Substitutions in an antibody Fv against a RES family NAD+ phosphorylase

The target, a RES family NAD+ phosphorylase from Planctomycetota (possibly one domain of it): MLTPQAFSGTTYRSCTPSYATETDLVTGEGSKLHGARWNPKGIDVVYAADSPETAMAESLAHYRYFSIPVQSAMPRVFVAIALKLKCVVDLRESKVRQRLHVSNDTMITIDWRNEVKAGVLPVTQAIGQAAFAAGVEGIIVPSAAQSDGFNMLVFPASLKKGSKIQVLNADSLGSP

The starting Fv: VH: EVQLVESGGGLVQPKGSLKLSCAASGFTLKYYQMNWVRQAPGKGLEWVARIKTKASSYVTYYADSVKDRFTISRDDSQSMLYLQMNNLKTEDTAMYYCVRENGEYWGQGTSVTVSS VL: DIQMTQSPASLSASVGETVTITCRASGNVYLMLAWFQQKQGKSPQLLVYNADWLQDGVPSRFSGSGSGTQYSLKINSLQPEDFGSYYCQHNYKNVSTFGGGTKLEIK

Co-folded model of the target and the binder:
């Protein structure tokens, strides 16, 4: 595939208080059960944003897609998740996108939910599935909801010896 | 390889102005928040300012000692970080470092001397 | 703003000794605490981040610990290259603060 690289940094999730201590913070169980933009059902993937602002935008975009009032998204708790990963593929790099035959526009505009509904495997899910099968620990993808934001997608089942994932604070953290 | 190279330091009189630059290479600047940190001769480290990414609306933060006198800015297309320093005081005399996000990379620093 | 009180301000030790440097924060910094080493005439270098995560390339004789408001850096079996200045820094919320520093000198 592509040459993987290391990643070390703090990432963020935005959730309602009822989910702040639940199992999905570092396990990926929610995305496994329902699928998400970058994974079909059946793969544990933790989605974590580059900033609290990106995490909020991703959450609100979900509500907008389903026409749910944003008041229903509130209140929000921000969870800081520290990561140290050895084997990450970065789709923000143009050479990576060229190798995968996917455009930045496709990655952020694809209506993956409608494609799944129609029985089609979205190209984003195909890429996530291939990355998991290749044994990489994560992929960096552009945020569809926040300009120049990104998500780190972590595959917990693929974590290597010495790699780390740690929740720092479930309370509102402000900025990183 | 990641490199941060500061420039623009020098000798300046009190109440004067100076603009520092930091050229970034070996990584994509726009994905990282950036900092300036300074060290007066013989003294410890002092965090000066931070600028976040475009995804965080380029929000800036300053130490109280420099607030309203210094302005941090960035040009992601040119991989440059800046510090505009106005109304300089003798206590601003220091080595100024460009620092990536969490301190994992530091430049070699540029020296600023404020003296009458 | 959260203030960092670092102690001791200076420390003399011999090669082979074990030393501990501490930082106390005026409020909870939630493990968002880093340690830096600065050798004379050089830029600081990151040793430990997130309280106890060792930066790549840093010898395992360095270790961090702590939580809440109290944090420590331990250096086992000091080597000649370990002498210099050490700083803690918090990165909690919008403003960052360094400790006052510890100068580690050879006895």
């Amino acid at each position: 595939m592509l040459t993987p690289q290391a990643f070390s940094g703090t990432t963020y999730r935005s959730c309602t208080p009822s989910y702040a201590t639940e199992t999905d913070l570092v396990t990926g169980e929610g995305s496994k059960l329902h699928g998400a933009r970058w994974n079909p059902k059946g793969i544990d993937v933790v989605y974590a944003a580059d900033s609290p602002e990106t995490a909020m935008a991703e959450s609100l975009a979900h509500y907008r897609y389903f026409s749910i009032p944003v008041q229903s998204a509130m209140p929000r708790v921000f969870v800081a998740i520290a990561l140290k990963l050895k084997c990450v593929v970065d789709l923000r790099e143009s050479k990576v996108r060229q190798r995968l035959h996917v455009s930045n526009d496709t990655m952020i505009t694809i209506d993956w939910r409608n494609e799944v509904k129609a029985g089609v495997l979205p190209v984003t899910q195909a890429i996530g599935q291939a990355a998991f099968a290749a044994g990489v620990e994560g992929i960096i993808v552009p945020s569809a909801a926040q300009s120049d934001g990104f998500n780190m997608l972590v595959f917990p089942a693929s974590l290597k010896k010495g790699s780390k994932i740690q929740v720092l604070n479930a309370d509102s953290l402000g900025s990183p | 390889e990641v490199q941060l190279v500061e420039s623009g330091g020098g000798l300046v009189q009190p109440k004067g102005s100076l603009k520092l630059s930091c050229a970034a290479s070996g990584f994509t600047l726009k994905y990282y928040q950036m900092n300036w940190v300074r060290q007066a001769p013989g003294k410890g480290l002092e965090w000066v300012a931070r600028i976040k990414t475009k995804a965080s609306s380029y929000v800036t933060y300053y130490a109280d000692s420099v607030k309203d006198r210094f302005t941090i800015s960035r040009d992601d297309s040119q991989s440059m970080l800046y510090l505009q320093m106005n109304n300089l005081k003798t206590e601003d005399t220091a080595m100024y470092y460009c620092v990536r996000e969490n301190g994992e990379y530091w430049g070699q620093g540029t020296s600023v001397t404020v003296s009458s | 703003d959260i203030q960092m009180t670092q102690s001791p301000a200076s420390l003399s030790a011999s090669v082979g000794e074990t030393v501990t440097i501490t930082c106390r924060a005026s409020g909870n910094v939630y493990l968002m605490l880093a340690w830096f080493q600065q050798k004379q005439g050089k830029s600081p270098q990151l040793l430990v981040y997130n309280a106890d995560w060792l930066q790549d390339g840093v010898p395992s004789r360095f270790s961090g610990s702590g939580s809440g408001t109290q944090y420590s850096l331990k250096i086992n079996s000091l080597q000649p290259e370990d002498f210099g200045s050490y700083y803690c820094q918090h990165n909690y919320k919008n403003v960052s603060t360094f400790g006052g520093g510890t100068k580690l000198e050879i006895k």

The site includes target Asp50 and Glu53, the Gln146–Gly149 loop, Arg92, strands bearing Lys84 and Gln166, and Leu168, Asn169 and Ser172. Binder residues carry HC (heavy chain) or LC (light chain), and unprefixed residues are the target's. Numbering runs sequentially along each chain. All structures and binding outcomes here are computed, not measured. Each candidate is compared with the parent, the best design so far, beginning with an Fv that has no reliable pose.

1. What does LC Y30D do? Predicted binding is weaker, and the parent stays. A small acid replaces an aromatic ring in CDR-L1, but neither version docks convincingly, so contacts cannot explain the difference.

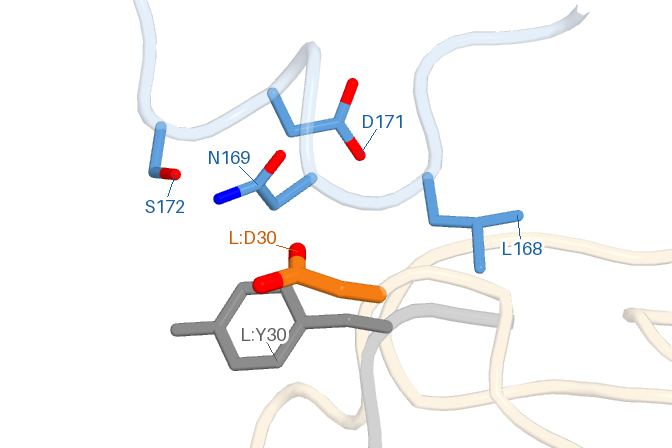
LC Y30D, with the old side chain gray, the new one orange, and target Leu168, Asn169, Asp171 and Ser172 blue. Only one of the repeated predictions is pictured each time, with dashes for its possible hydrogen bonds; the discussion ignores those that don't recur across predictions.

2. How does LC Q55E fare? Predicted binding is improved, and this candidate becomes the parent. A credible pose emerges, yet LC Glu55 in CDR-L2 makes no persistent target contact, so any effect of its charge is presumably indirect.

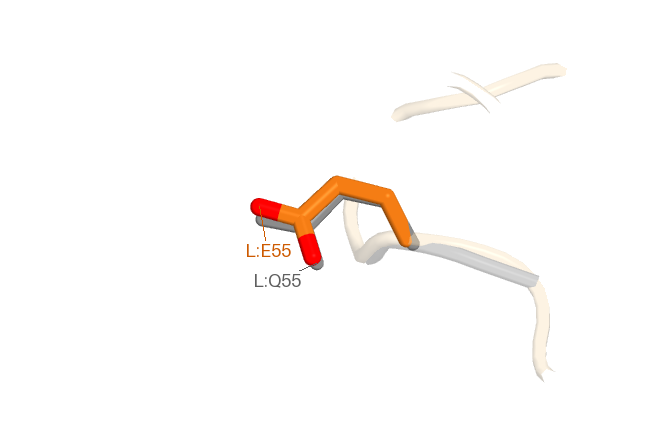
LC Q55E, with no target residue near enough to draw.

3. What follows from HC Y31L/A55P with LC L31G? The calculation strongly disfavors them, and the pose becomes uncertain. In the parent, HC Tyr31 rests against Arg92 and Phe150, the HC Ala55 backbone hydrogen-bonds to Gln146, and LC Leu31 grazes Gln166 and Leu168. Losing the ring, constraining CDR-H2 with proline or loosening CDR-L1 with glycine could each contribute.

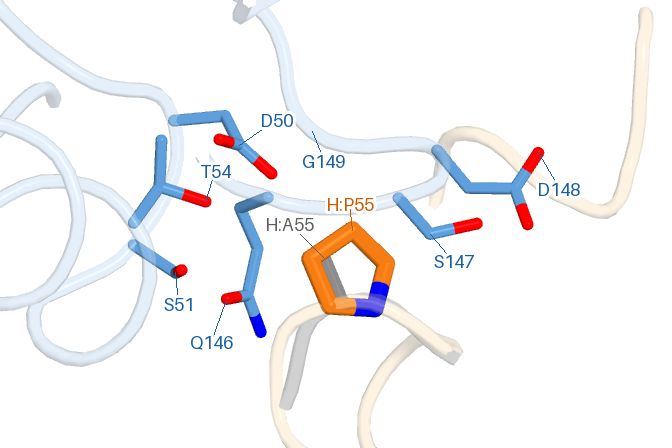
HC A55P overlaid on the parent's pose, near Asp50 and Gln146.

4. What about HC Y31S/K54Y? Predicted binding is much weaker, with no dependable placement. Serine lacks the ring that lies on Arg92 and Phe150, and tyrosine cannot reproduce the salt bridge from HC Lys54 to Asp148. Either loss might be responsible.

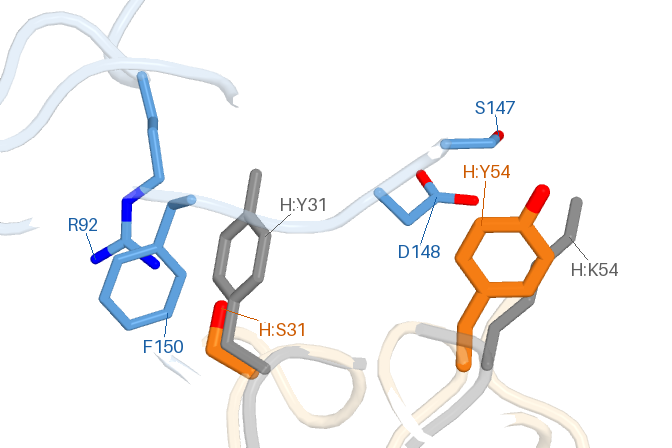
HC Y31S/K54Y overlaid on the parent's pose, near Arg92, Asp148 and Phe150.

5. Does HC A55S change anything? It is predicted to be beneficial and is carried forward. HC Ser55 keeps the backbone hydrogen bond to Gln146 and adds a hydrogen bond to Asp50. A hydroxyl suits a neighboring carboxylate while adding little bulk, which probably explains the gain.

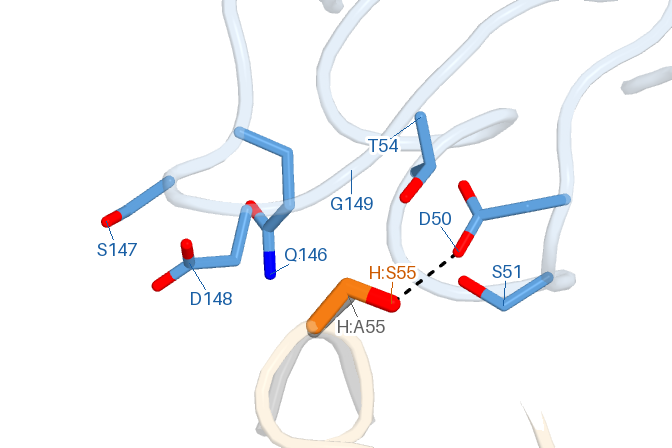
HC A55S beside Asp50 and the Gln146–Gly149 loop.

6. What is the effect of HC S56N? Predicted binding is sharply reduced. The parent's HC Ser56, in CDR-H2, hydrogen-bonds to Glu53, whereas the candidate has no settled pose. Asparagine can also donate hydrogen bonds, so its larger size or different geometry is the likely problem.

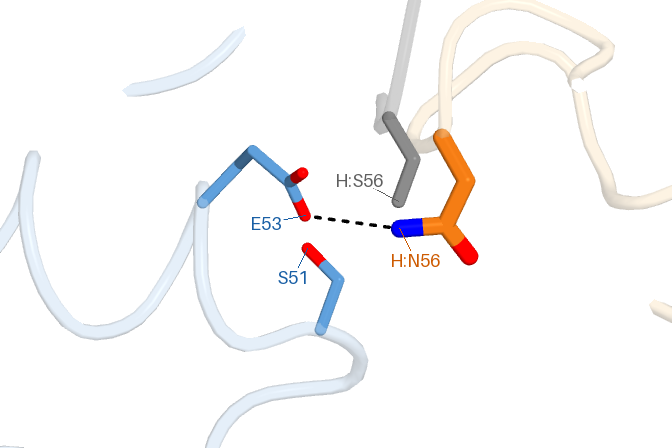
HC S56N beside Ser51 and Glu53.

7. How does HC Y31K compare? It is predicted to be highly deleterious, and docking becomes unreliable. Tyrosine offers Arg92 and Phe150 a flat aromatic surface in CDR-H1. Lysine removes that surface and may also repel the arginine.

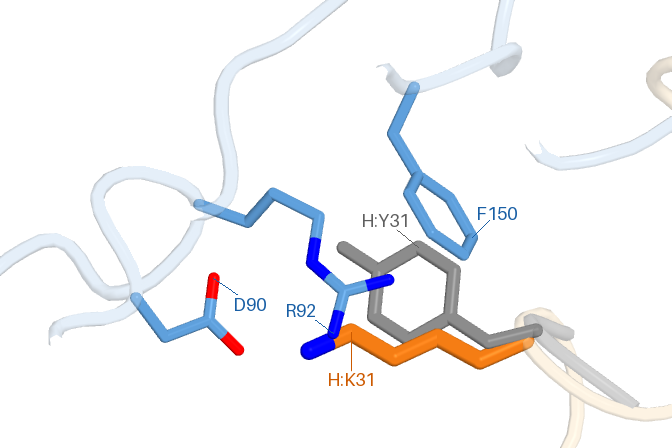
HC Y31K overlaid on the parent's pose, near Asp90, Arg92 and Phe150.

8. What does HC K54Y do alone? Predicted binding is far weaker, with no clear pose. HC Lys54 in CDR-H2 both lies against Asp148 and pairs with its charge. A rigid, neutral ring seems a poor replacement for a flexible cation here.

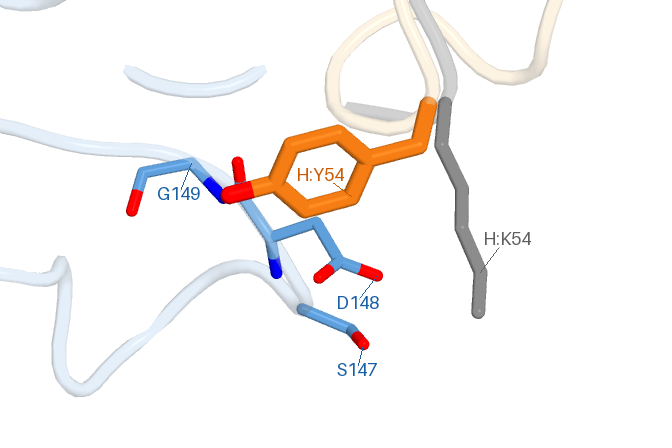
HC K54Y overlaid on the parent's pose, near Ser147, Asp148 and Gly149.

9. And HC S55L? It is heavily disfavored by the calculation, which no longer places the Fv reliably. Leucine cannot make serine's hydrogen bond to Asp50. Since alanine supports a pose without that bond, crowding near Gln146 probably contributes too.

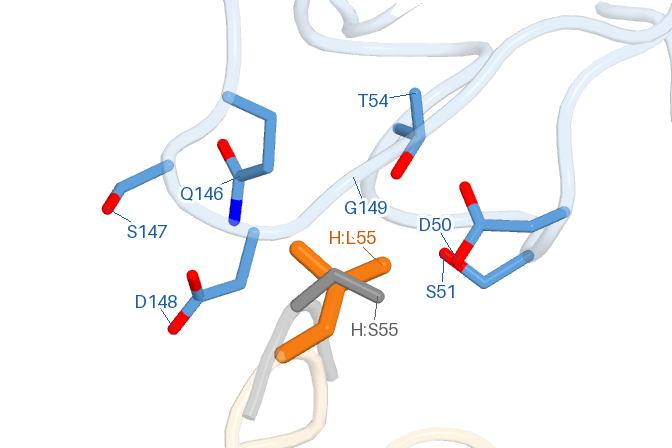
HC S55L beside Asp50, Thr54 and Gln146.

10. What happens with HC K54I and LC Y30H/L31F? Predicted binding is greatly reduced, and no trustworthy pose remains. Isoleucine cannot form the Asp148 salt bridge. The other substitutions alter CDR-L1, where LC Tyr30 meets Asn169, Asp171 and Ser172, and LC Leu31 meets Leu168. Their separate effects are unknown.

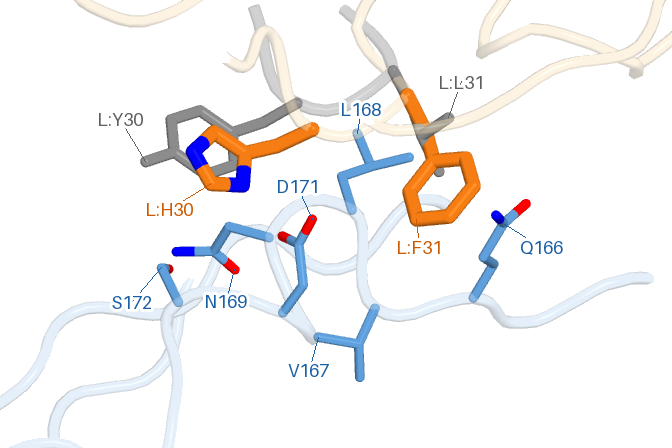
LC Y30H/L31F near Leu168, Asn169, Asp171 and Ser172.

11. How does HC E104Q with LC Y30D/Y49N fare? Predicted binding is stronger, and all three enter the parent. LC Asp30 keeps the Asn169 contact, gives up Asp171 and now hydrogen-bonds to Ser172. In the framework, LC Asn49 loses tyrosine's hydrogen bond to Ser8, while HC position 104 in CDR-H3 has no lasting contact before or after. The new bond may help, but LC Y30D alone is disfavored in candidate 1, on a different background, so no single substitution earns the credit.

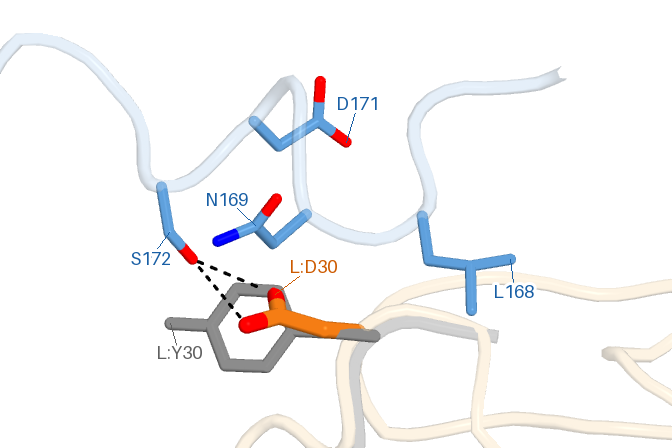
LC Y30D beside Leu168, Asn169, Asp171 and Ser172.

12. What does HC K54R bring? Predicted binding is essentially unchanged, so the parent keeps lysine. Arginine preserves both the packing and the salt bridge with Asp148, suggesting that either long, basic side chain fits.

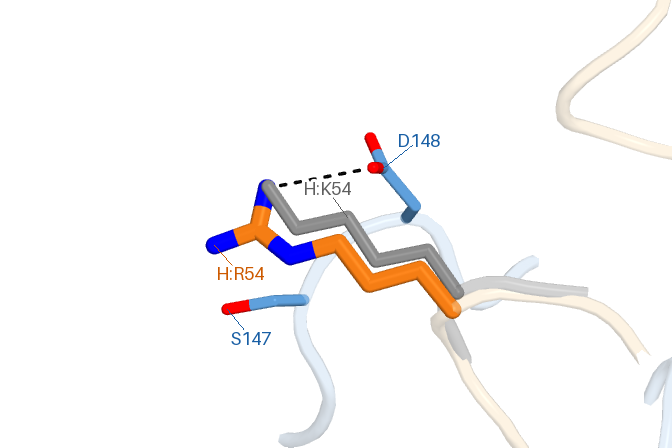
HC K54R beside Ser147 and Asp148.

13. What comes of HC S56T with LC D56Y? The pair is predicted to be severely deleterious and leaves the pose unresolved. Threonine's extra methyl may disturb the hydrogen bond to Glu53, while tyrosine removes the salt bridge from LC Asp56 to Lys84. This candidate cannot separate the two.

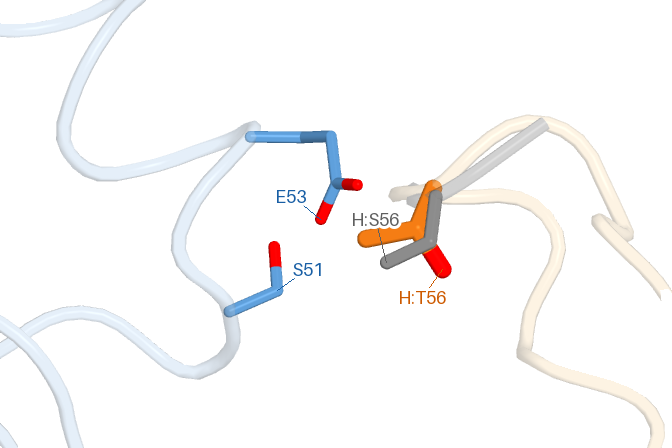
HC S56T overlaid on the parent's pose, near Ser51 and Glu53.

14. How about LC D56Q? Predicted binding is much weaker, without a convincing pose. Glutamine is polar but uncharged, so the result suggests that this CDR-L2 position needs a negative charge opposite Lys84.

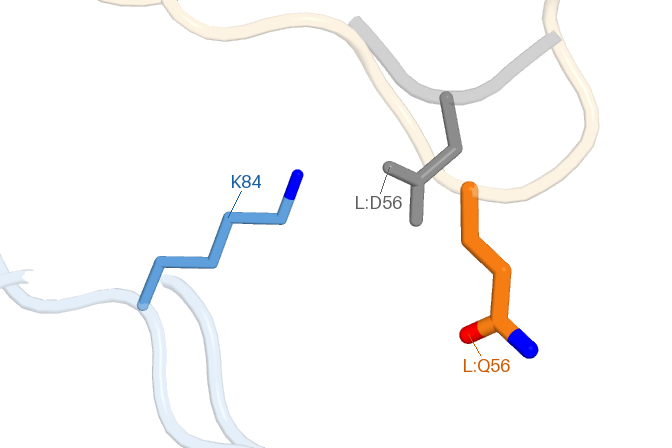
LC D56Q beside Lys84.

15. What results from HC Y31R with LC N28D/L31Y? The calculation strongly disfavors this candidate and finds no secure placement. Arginine, like lysine earlier, puts a cation where the parent's ring meets Arg92 and Phe150. LC Asn28 only brushes Ser172, and LC Leu31 sits against Leu168. The heavy-chain substitution is a plausible cause, though it is not isolated.

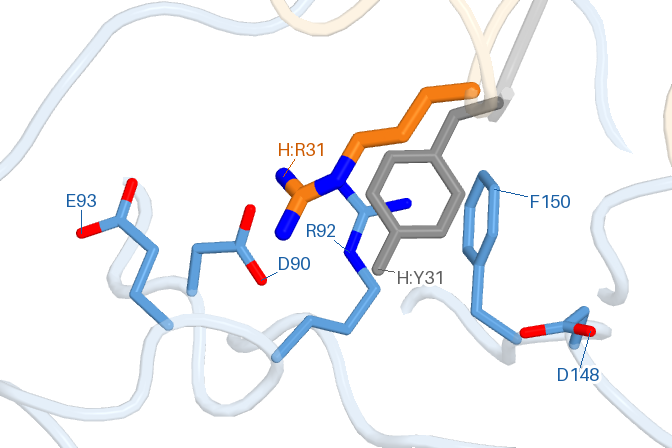
HC Y31R overlaid on the parent's pose, near Arg92, Asp148 and Phe150.

16. Where does HC K30H with LC D30W lead? Predicted binding is far weaker, and the pose is in doubt. Histidine, mostly neutral, is unlikely to sustain the salt bridge from HC Lys30 to Asp148. Bulky tryptophan may not fit where LC Asp30 meets Asn169 and Ser172. Either or both could matter.

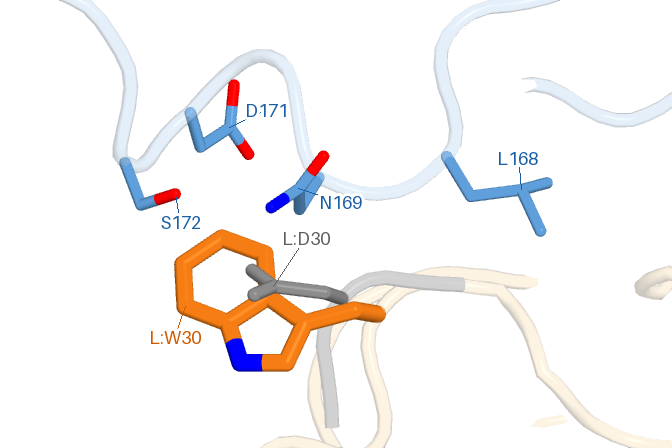
LC D30W beside Leu168, Asn169, Asp171 and Ser172.

17. What does HC K30R with LC D52S do? Predicted binding is improved, and both are kept. HC Arg30 in CDR-H1 retains the salt bridge to Asp148, while HC Lys54 loses its own but still lies against that residue. LC position 52 makes no consistent contact in either form. These contacts do not account for the gain.

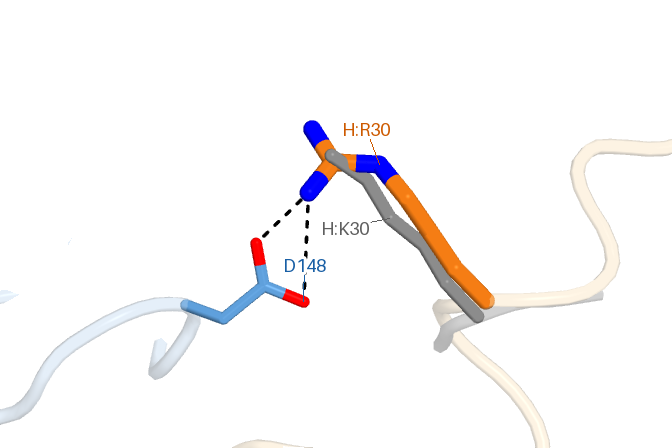
HC K30R beside Asp148.

Candidate 17 is the best overall, with a confidently modelled interface and far stronger predicted binding than the start. It carries HC K30R/A55S/E104Q and LC Y30D/Y49N/D52S/Q55E.

Its sequence: VH: EVQLVESGGGLVQPKGSLKLSCAASGFTLRYYQMNWVRQAPGKGLEWVARIKTKSSSYVTYYADSVKDRFTISRDDSQSMLYLQMNNLKTEDTAMYYCVRENGQYWGQGTSVTVSS VL: DIQMTQSPASLSASVGETVTITCRASGNVDLMLAWFQQKQGKSPQLLVNNASWLEDGVPSRFSGSGSGTQYSLKINSLQPEDFGSYYCQHNYKNVSTFGGGTKLEIK

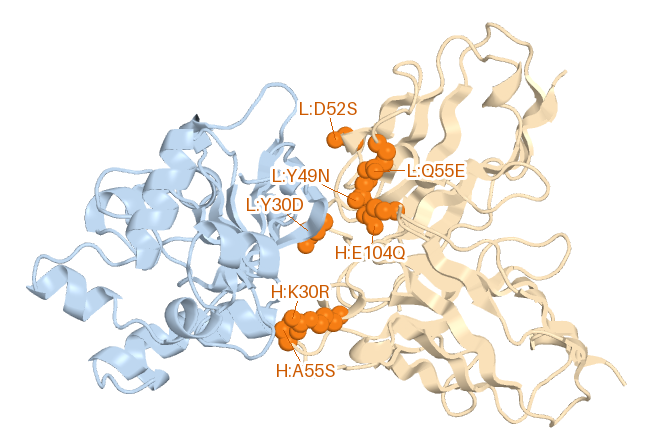
The final complex, with the target pale blue, the binder pale orange and side chains that differ from the start as orange spheres.

On the heavy chain, the predictions favor long, basic side chains at HC 30 and 54 around Asp148, and tyrosine at HC 31 against Arg92. They also favor small hydroxyl side chains in CDR-H2: HC Ser55 bonds to Asp50 and, through backbone, to Gln146, while HC Ser56 bonds to Glu53.

On the light chain, they favor an acid at LC 56 facing Lys84. LC Asp30 meets Asn169 and Ser172, though its value may depend on background. LC Leu31, LC Met32 and LC Asn50 gather around Leu168. LC Trp53 spreads across Ala82, Leu83, Lys84, Lys164 and Gln166, hydrogen-bonding to the last, and LC Leu54 makes a backbone hydrogen bond to Lys84. Of these five residues only LC Leu31 is varied, and never alone, so their preferences are inferred from the model.

The predictions argue against replacing the HC Tyr31 ring, enlarging either CDR-H2 serine at HC 55 or 56, or putting neutral residues in place of the charges that face Asp148 and Lys84.